Target, a head decoration protein from Roseobacteraceae: MAFFADTILDAGLQYLRDKVNEMHITSAEATTYTEATSTLTLANKAAPALSAQADYGGAGAGRKVEVATFTDGTVTATGTGSHYALVDTVGLELVATGALSATQALTNGNPLSLTQALPLVLNDAVAI

Starting design, a 93-residue minibinder: SEELAKLFEDKFQKAAKKNKNKPVYEIWLEALLQTVAEYLNLDVDDLRKEAKKIIKKKKDKDEDGPSEGSIMKPGFQAAFQYLMGKLLKALQQ

A model of the two together, with the target as the first chain:
Amino acid sequence: MAFFADTILDAGLQYLRDKVNEMHITSAEATTYTEATSTLTLANKAAPALSAQADYGGAGAGRKVEVATFTDGTVTATGTGSHYALVDTVGLELVATGALSATQALTNGNPLSLTQALPLVLNDAVAI
Amino acid sequence: SEELAKLFEDKFQKAAKKNKNKPVYEIWLEALLQTVAEYLNLDVDDLRKEAKKIIKKKKDKDEDGPSEGSIMKPGFQAAFQYLMGKLLKALQQ
């Protein structure tokens, strides 16, 4: 199989694992660190756990890391979450964003839970 | 090959230092560009121009949403495919 492609994808995922120290749920896709952490944020989870790199066998086969499940995140504003953002709060860097599989109504004062691991996928170009 | 993977990892670290405020897929693409250019002795500026054309064309014609969980935008996926194709063809010879 494409060992070289896996190694390249894993290097990108390792950067993500090394940098990410906060996850936000946002009301639209953030394009900057400030949007992710202030303007658009509805909820956050500090120090989310990211898994080791693994095969991703869905459409567009590739590699993944997953944000592990949690129950102790914080909703900070009432609204409809549609996206996530992964950031580095030390470097003030927006590392990755993506759409949630479904929108989620959030109410300020409730905890934020992730009840299924969230895959962060880099697709293999050879697997079209 | 492990030699090519080590070259990519070196290029990735250099690209990450230069591009701290960019999405990971842009850093990754630049590292791949540099790896392809060095491994195949090609002009990196020519490769970058071609990659940019591919990104623009795919963005204009094929704006399907990303696959489930994907953090790579469609235009960048196409540019990645182009660059990886060059390496894979060379490795199979």
């Amino acid at each position: 199989m494409a060992f070289f492609a896996d190694t390249i994808l894993d290097a990108g995922l390792q950067y993500l694992r090394d940098k990410v120290n906060e996850m936000h749920i946002t009301s639209a896709e953030a394009t900057t660190y400030t949007e992710a952490t202030s303007t658009l944020t509805l909820a956050n989870k500090a120090a989310p756990a990211l898994s080791a790199q693994a095969d991703y066998g869905g459409a567009g086969a590739g590699r993944k890391v997953e944000v592990a499940t949690f129950t102790d995140g914080t909703v900070t504003a009432t609204g409809t979450g549609s996206h996530y953002a992964l950031v580095d709060t030390v470097g003030l860097e927006l590392v990755a964003t993506g759409a949630l599989s479904a929108t989620q109504a959030l109410t300020n004062g409730n905890p934020l839970s992730l009840t299924q691991a969230l895959p962060l996928v880099l697709n293999d170009a050879v697997a079209i | 090959s492990e030699e090519l993977a080590k070259l990519f990892e070196d290029k990735f670290q250099k690209a990450a230092k230069k591009n701290k405020n960019k999405p990971v897929y842009e850093i990754w693409l630049e590292a791949l560009l540099q790896t392809v250019a060095e491994y195949l002795n090609l002009d990196v500026d020519d490769l970058r121009k071609e990659a940019k054309k591919i990104i623009k064309k795919k963005k204009d014609k094929d704006e399907d949403g990303p696959s489930e969980g994907s953090i790579m935008k469609p235009g960048f996926q196409a540019a990645f495919q182009y660059l990886m194709g060059k390496l894979l063809k060379a490795l199979q010879q």

The site pairs a largely hydrophobic target helix, from Phe3 to Leu16, with neighboring strands. Binder helices 1, 2 and 4 gather around that helix, while a binder loop hydrogen-bonds to the backbone of target Val121. All structures and effects on binding here come from computation, and none has been measured. Each variant is built from the reference, the best design so far, and compared with it.

Does Phe8→Leu reduce the binder's affinity for the target?

Prediction: Yes, it reduces it. In helix 1, Phe8 lies against target Ile8 and Ala11. The leucine variant cannot be placed reliably on the target, so its contacts are unknown. The smaller side chain may leave this hydrophobic patch underfilled.

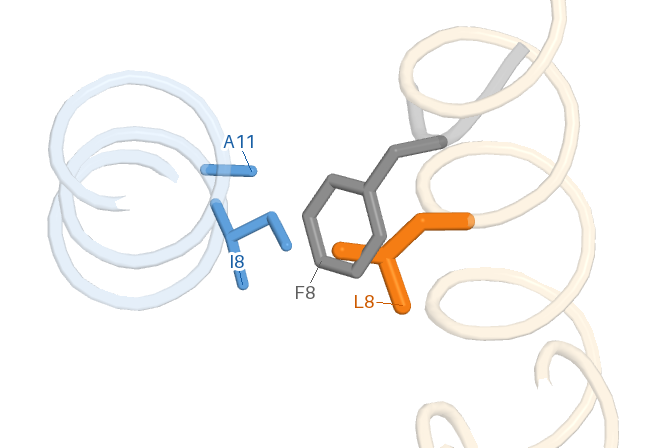
Phe8→Leu near target Ile8 and Ala11, with the old side chain gray, the new one orange and target residues blue. In every panel, a dashed line is a polar contact in that particular model; a bond that most other predictions lack is treated as absent in the text.

If the Val24→Met variant were made, would it lose grip on the target?

Prediction: No, its grip would tighten. Valine, in helix 2, meets target Gly12 and Tyr15. Methionine keeps both, reaches target Leu16 and Leu122, and gains a backbone hydrogen bond with target Val95. Its length and flexibility probably help it fill the space between the target's helix and strands. This variant becomes the reference.

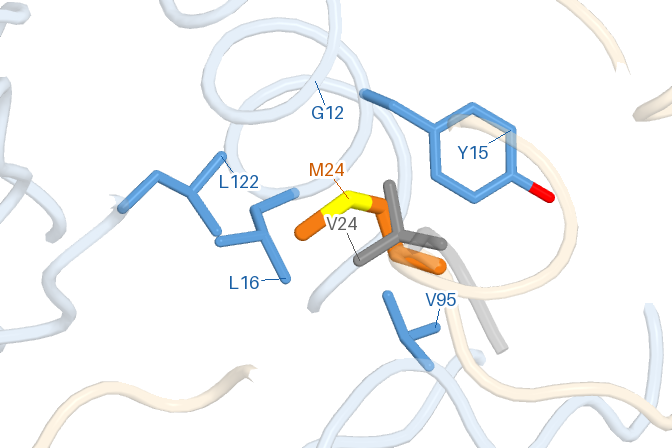
Val24→Met with target Gly12, Tyr15, Leu16, Val95 and Leu122.

Compare the Met24→Ile/Ser67→Gln/Gln77→Ser/Lys86→Ser variant with the reference: which binds the target more tightly?

Prediction: The reference does, by a wide margin. The variant has no dependable bound structure. Of the replaced residues, loop Ser67 and helix 4 Lys86 have no lasting target contact, and Gln77 only grazes target Asn123 and Asp124. That makes the well-packed Met24 a suspect, though the swaps cannot be separated.

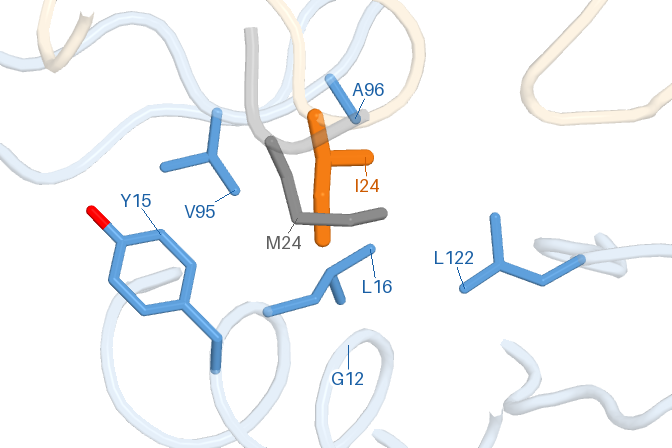
Met24→Ile with target Gly12, Tyr15, Leu16, Val95 and Leu122.

Could you check whether Gln92→Phe gives the target a stronger partner than the reference?

Prediction: No, an equivalent one. At the end of helix 4, either side chain touches target Met1, and binder Leu91 joins in. Extra hydrophobic surface seems to offer little at this tip of the target, and Gln92 stays.

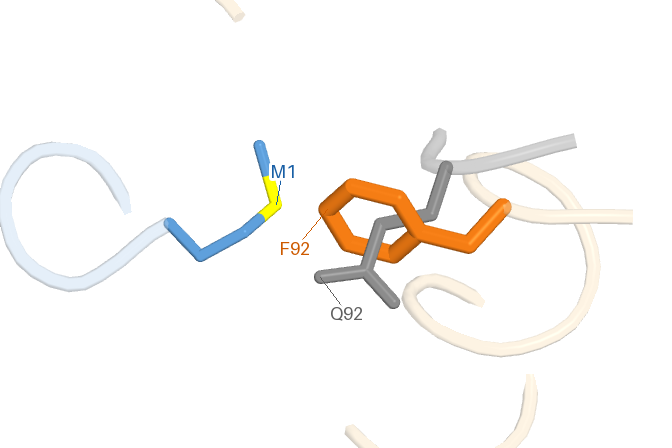
Gln92→Phe beside target Met1.

Is Pro23→Met a gain-of-affinity substitution?

Prediction: Yes, affinity improves greatly. In the loop before helix 2, proline only brushes target Leu94 and Val95. Methionine settles against both and against target Ala96, so better coverage of this nonpolar strand is a likely cause. Elsewhere, binder Leu32 gains target Ile8, binder Ile71 gains target Leu16, and binder Ser67 hydrogen-bonds to target Asn123. Met23 is carried forward.

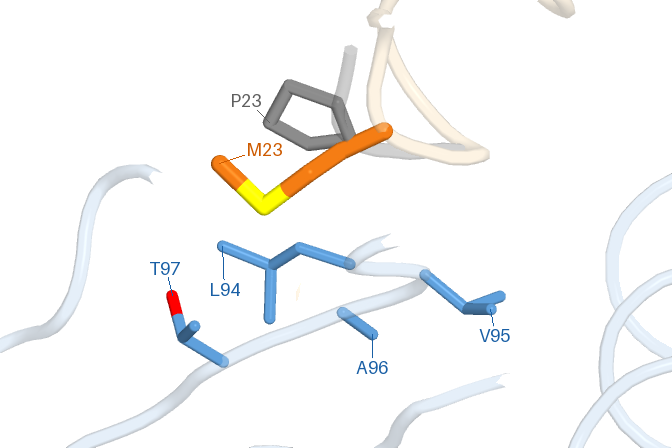
Pro23→Met along target Leu94, Val95 and Ala96.

Does Ile71→Leu reduce the binder's affinity for the target?

Prediction: No, it leaves it about as is. This loop residue retains its backbone hydrogen bond with target Val121 and its packing against Leu120 and Leu122, trading contact with target Leu16 for Val121. Either hydrophobic shape appears to fit, and Ile71 stays.

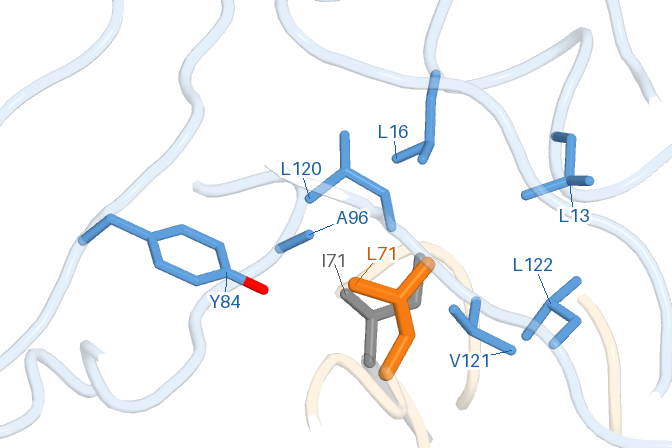
Ile71→Leu with target Leu16, Leu120, Val121 and Leu122.

If the Leu4→Ile variant were made, would it lose grip on the target?

Prediction: Yes, its grip would loosen. Both helix 1 side chains touch target Phe4, but binder Leu32 loses target Phe4 and Ile8, and binder Met84 loses target Met1. Branching nearer the backbone may disturb these neighbors, at a cost that a new hydrogen bond from binder Lys73 to target Thr97 does not repay.

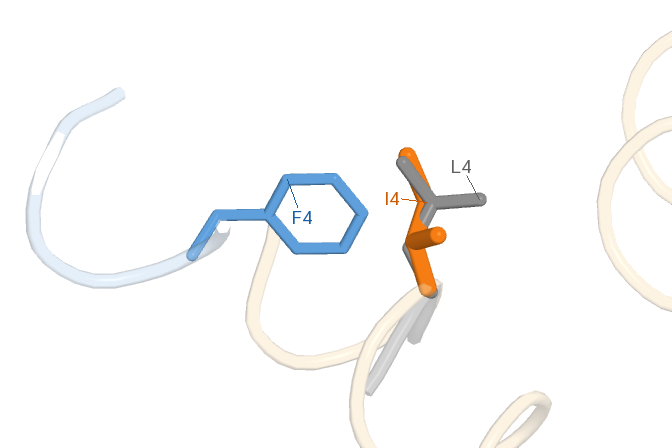
Leu4→Ile beside target Phe4.

Compare the Ala5→Leu/Met23→Pro/Met24→Val/Tyr82→Phe variant with the reference: which binds the target more tightly?

Prediction: The reference does, and by far. Pro23 gives up most packing along target Leu94 to Ala96. Val24 loses target Leu16 and Leu122, though the backbone bond to Val95 survives. Leu5 in helix 1 sits more snugly against target Phe4 and Thr7, while position 82 in helix 4 stays out of contact. Undoing two earlier gains plausibly explains the drop, but no swap is isolated.

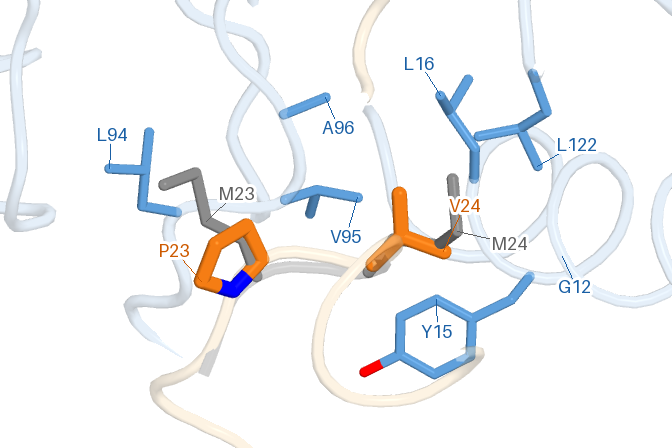
Met24→Val/Met23→Pro with target Leu16, Leu94, Val95, Ala96 and Leu122.

Would Ala16→Lys/Phe80→Trp/Gln81→Asn/Leu87→Met give the target a stronger partner than the reference?

Prediction: No, a much weaker one. In helix 1, Lys16 leans on target Tyr15, which alanine only skimmed. In helix 4, Trp80 trades target Asp124 for Ile8 and a hydrogen bond to the Asn123 backbone, and Asn81 keeps target Ala125. Met87 loses target Met1 and most contact with Phe4, while binder Leu32 leaves target Phe4 and Ile8. Poorer packing along the target helix may outweigh the additions.

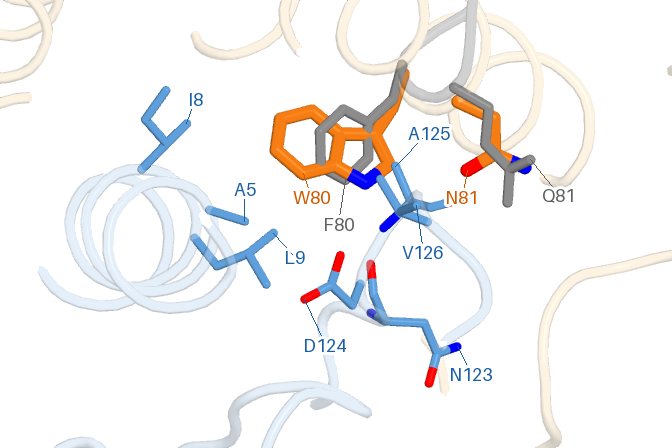
Phe80→Trp/Gln81→Asn with target Ile8, Leu9, Asn123, Asp124 and Ala125.

Is Met24→Val/Trp28→Met/Ile71→Leu/Leu88→Gln a gain-of-affinity combination?

Prediction: No, affinity is essentially unchanged. In helix 2, Val24 loses target Leu122, but Met28 picks up Leu122 and Gly12 while surrendering tryptophan's hydrogen bond to the target Ile8 backbone. Leu71 trades target Leu16 for Tyr84, and position 88 in helix 4 still touches target Met1. Met28 may be covering for the shorter Val24. None of these swaps is kept.

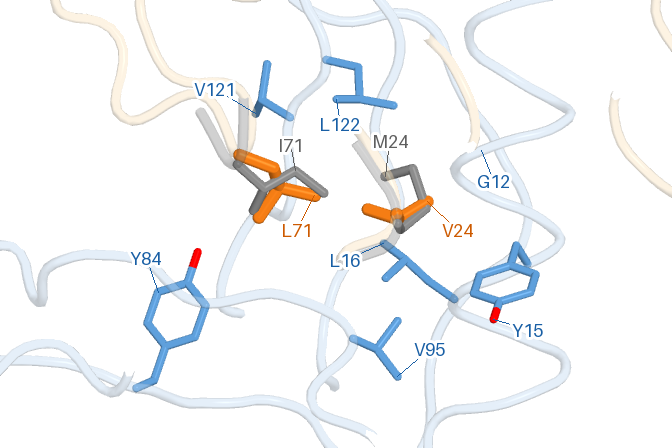
Ile71→Leu/Met24→Val with target Tyr15, Leu16, Tyr84, Val121 and Leu122.

Does Leu4→Lys reduce the binder's affinity for the target?

Prediction: Yes, it reduces it. Lysine still touches target Phe4, but brings a charge into a hydrophobic cluster. As with isoleucine here, binder Lys73 gains hydrogen bonding to target Thr97 and binder Leu32 loses target Ile8. That shared loss may matter more than the charge itself.

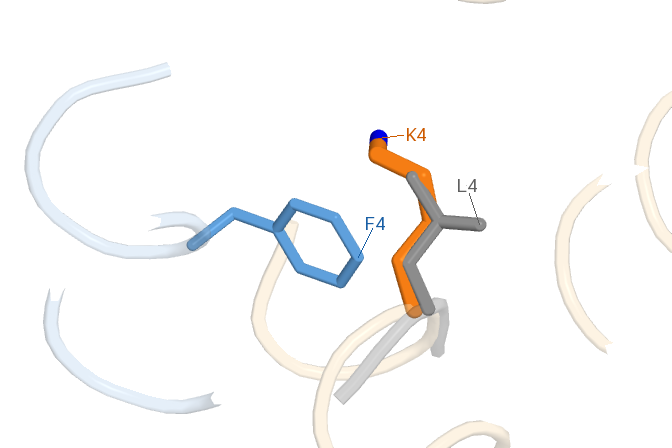
Leu4→Lys beside target Phe4.

If the Trp28→Met/Pro66→Tyr/Ser70→Val/Ala78→Leu variant were made, would it lose grip on the target?

Prediction: No, its grip would tighten. Met28 keeps target Ile8 and Leu9 and again exchanges a hydrogen bond for packing against Gly12 and Leu122. In the loop, where Pro66 had no lasting contact, tyrosine rests against target Glu29, Thr97 and Gly98 and hydrogen-bonds to the side chain and backbone of Thr97. Val70, like the serine before it, only skims the target, and position 78 in helix 4 stays clear. Binder Ile71 shifts from target Leu16 to Tyr84.

Tyrosine, with both a ring and a hydroxyl, suits this partly polar patch and is a plausible contributor, though it is never tested alone. All four swaps enter the reference.

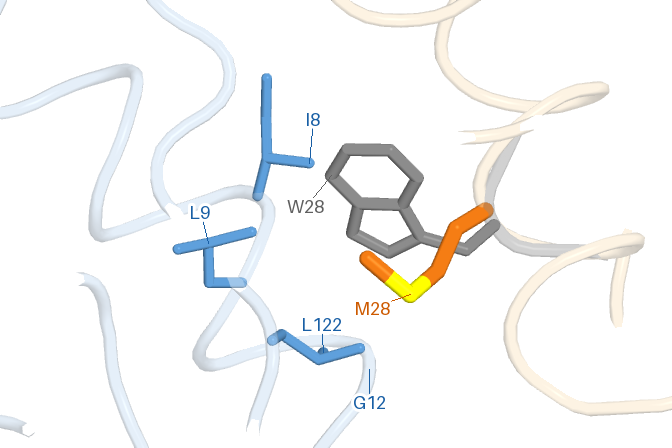
Trp28→Met with target Ile8, Leu9, Gly12 and Leu122.

Compare the Met23→Ile variant with the reference: which binds the target more tightly?

Prediction: Neither; they look equivalent. Isoleucine covers target Leu94, Val95 and Ala96 just as methionine does. This suggests that covering the strand matters more than having methionine in particular. Met23 stays.

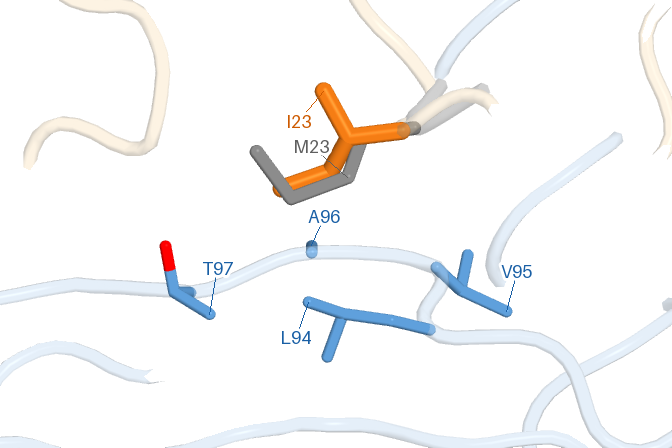
Met23→Ile along target Leu94, Val95 and Ala96.

Could you check whether Met23→Leu/Glu68→Gln/Ile71→Leu/Gln81→Val gives the target a stronger partner than the reference?

Prediction: No, a far weaker one. Leu23 loses target Val95, and Leu71 trades target Tyr84 for Val121. Loop position 68 still meets target Ser101, and Val81 adds target Ile128 to Ala125. Elsewhere, binder Phe8 loses target Ala11, binder Leu32 loses target Phe4, and binder Gln77 loses its hydrogen bond to the target Asp124 backbone. These scattered losses do not single out a swap, and Leu71 alone was tolerated earlier.

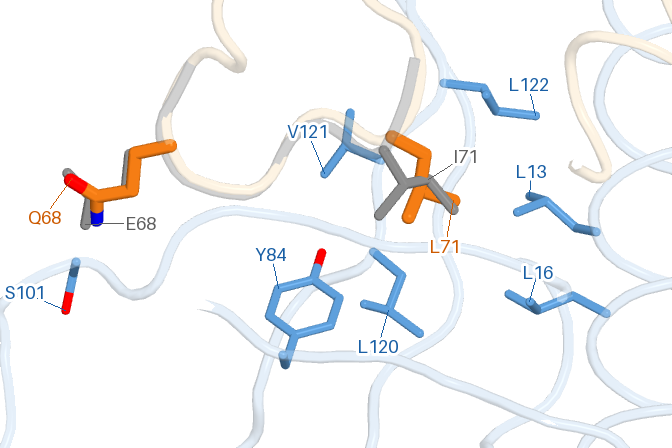
Ile71→Leu/Glu68→Gln with target Tyr84, Ser101, Leu120, Val121 and Leu122.

Is Glu9→Ser a gain-of-affinity substitution?

Prediction: No, affinity is about the same. In helix 1, glutamate only grazes target Thr7 and Ala11, and serine makes no lasting contact. This peripheral position seems to contribute little, and Glu9 stays.

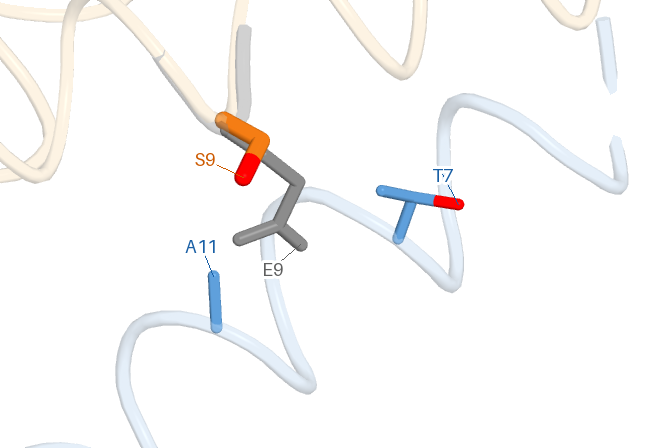
Glu9→Ser near target Thr7 and Ala11.

Does Leu4→Ile, made on the present reference, reduce the binder's affinity for the target?

Prediction: No, this time it leaves it much as is. Isoleucine still touches target Phe4, which loses binder Phe8 and Leu32 but gains binder Leu91. Binder Phe12 also loses target Ala11. Unlike before, binder Leu32 holds on to target Ile8, which may explain the difference. The same swap can fare differently in a changed binder. Leu4 stays.

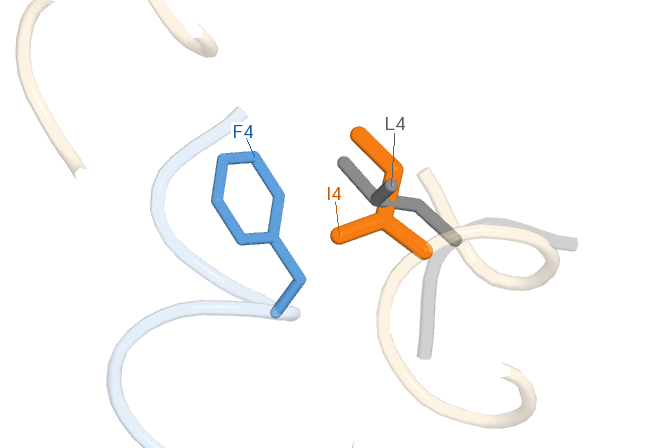
Leu4→Ile next to target Phe4.

If the Phe12→Val variant were made, would it lose grip on the target?

Prediction: Yes, its grip would loosen. From helix 1, the phenylalanine ring covers target Ala11, Gly12 and Tyr15, whereas valine keeps none of them. Binder Phe8 and Leu32 also lose target Phe4. The small alanine and glycine leave a hollow on the target helix that valine is probably too short to fill.

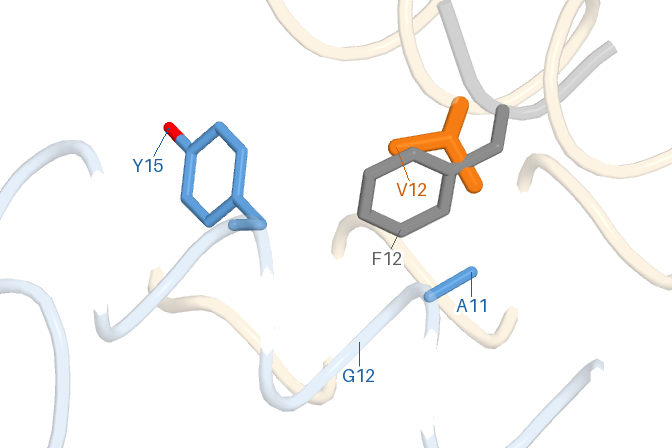
Phe12→Val with target Ala11, Gly12 and Tyr15.

Compare the Ile71→Glu variant with the reference: which binds the target more tightly?

Prediction: The reference does, by a large margin. Isoleucine nestles among target Tyr84, Leu120 and Leu122, with a backbone hydrogen bond to Val121. Glutamate loses all of this, bonding instead to the backbone of target Thr97 and lying near the like-charged target Glu29. Binder Tyr66 also loses target Glu29 and its hydrogen bonds to Thr97. The charge probably displaces the loop from its hydrophobic seat.

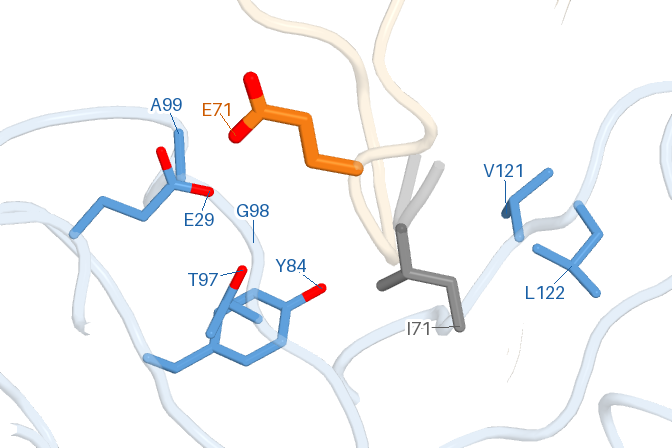
Ile71→Glu with target Glu29, Tyr84, Thr97, Val121 and Leu122.

Would Leu4→Ile/Leu32→Phe/Val70→Met/Phe80→Leu give the target a stronger partner than the reference?

Prediction: No, a weaker one. Ile4 keeps target Phe4, Phe32 in helix 2 keeps target Phe4 and Ile8, and Met70 gains firmer contact with target Tyr56, Val121 and Asn123. However, Leu80 loses target Ile8 and nearly leaves Ala125, which binder Met84 also loses. Since Ile4 alone was neutral on this reference, the missing ring at position 80 is a reasonable, unproven suspect.

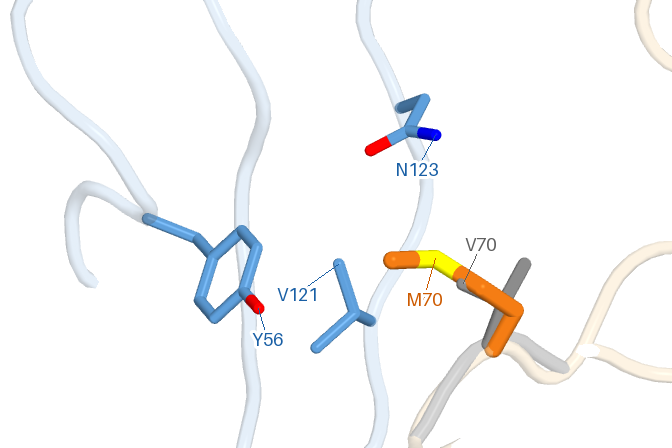
Val70→Met with target Tyr56, Val121 and Asn123.

The best design overall carries Pro23→Met/Val24→Met/Trp28→Met/Pro66→Tyr/Ser70→Val/Ala78→Leu. It is predicted to bind far better than the starting design, with a confidently modelled interface.

Final design: SEELAKLFEDKFQKAAKKNKNKMMYEIMLEALLQTVAEYLNLDVDDLRKEAKKIIKKKKDKDEDGYSEGVIMKPGFQLAFQYLMGKLLKALQQ

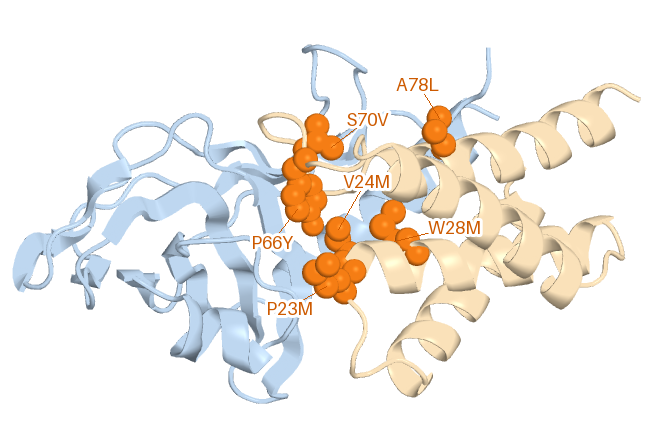
The whole final complex, target pale blue and binder pale orange, with side chains that differ from the start as orange spheres.

For this target, the predictions favor continuous hydrophobic cover of the helix from Phe4 to Leu16. On the binder, that means aromatic rings at positions 8 and 12, probably another at 80, and nonpolar support from Leu4, Leu32, Met84 and Leu87. They also favor reaching onto the target's strands, with methionine or isoleucine at binder position 23 against Leu94 to Ala96, and methionine at 24 extending to Leu122.

The binder loop does best with isoleucine or leucine at 71 and its backbone paired with target Val121. Binder Tyr66 at target Thr97 and binder Met28 at target Gly12 and Leu122 look useful, although their benefit appears only in combination. The swaps tried at binder positions 9 and 92 make little difference. The predictions argue against shrinking the rings at 8 and 12, returning to proline at 23, or placing lysine at 4 or, above all, glutamate at 71.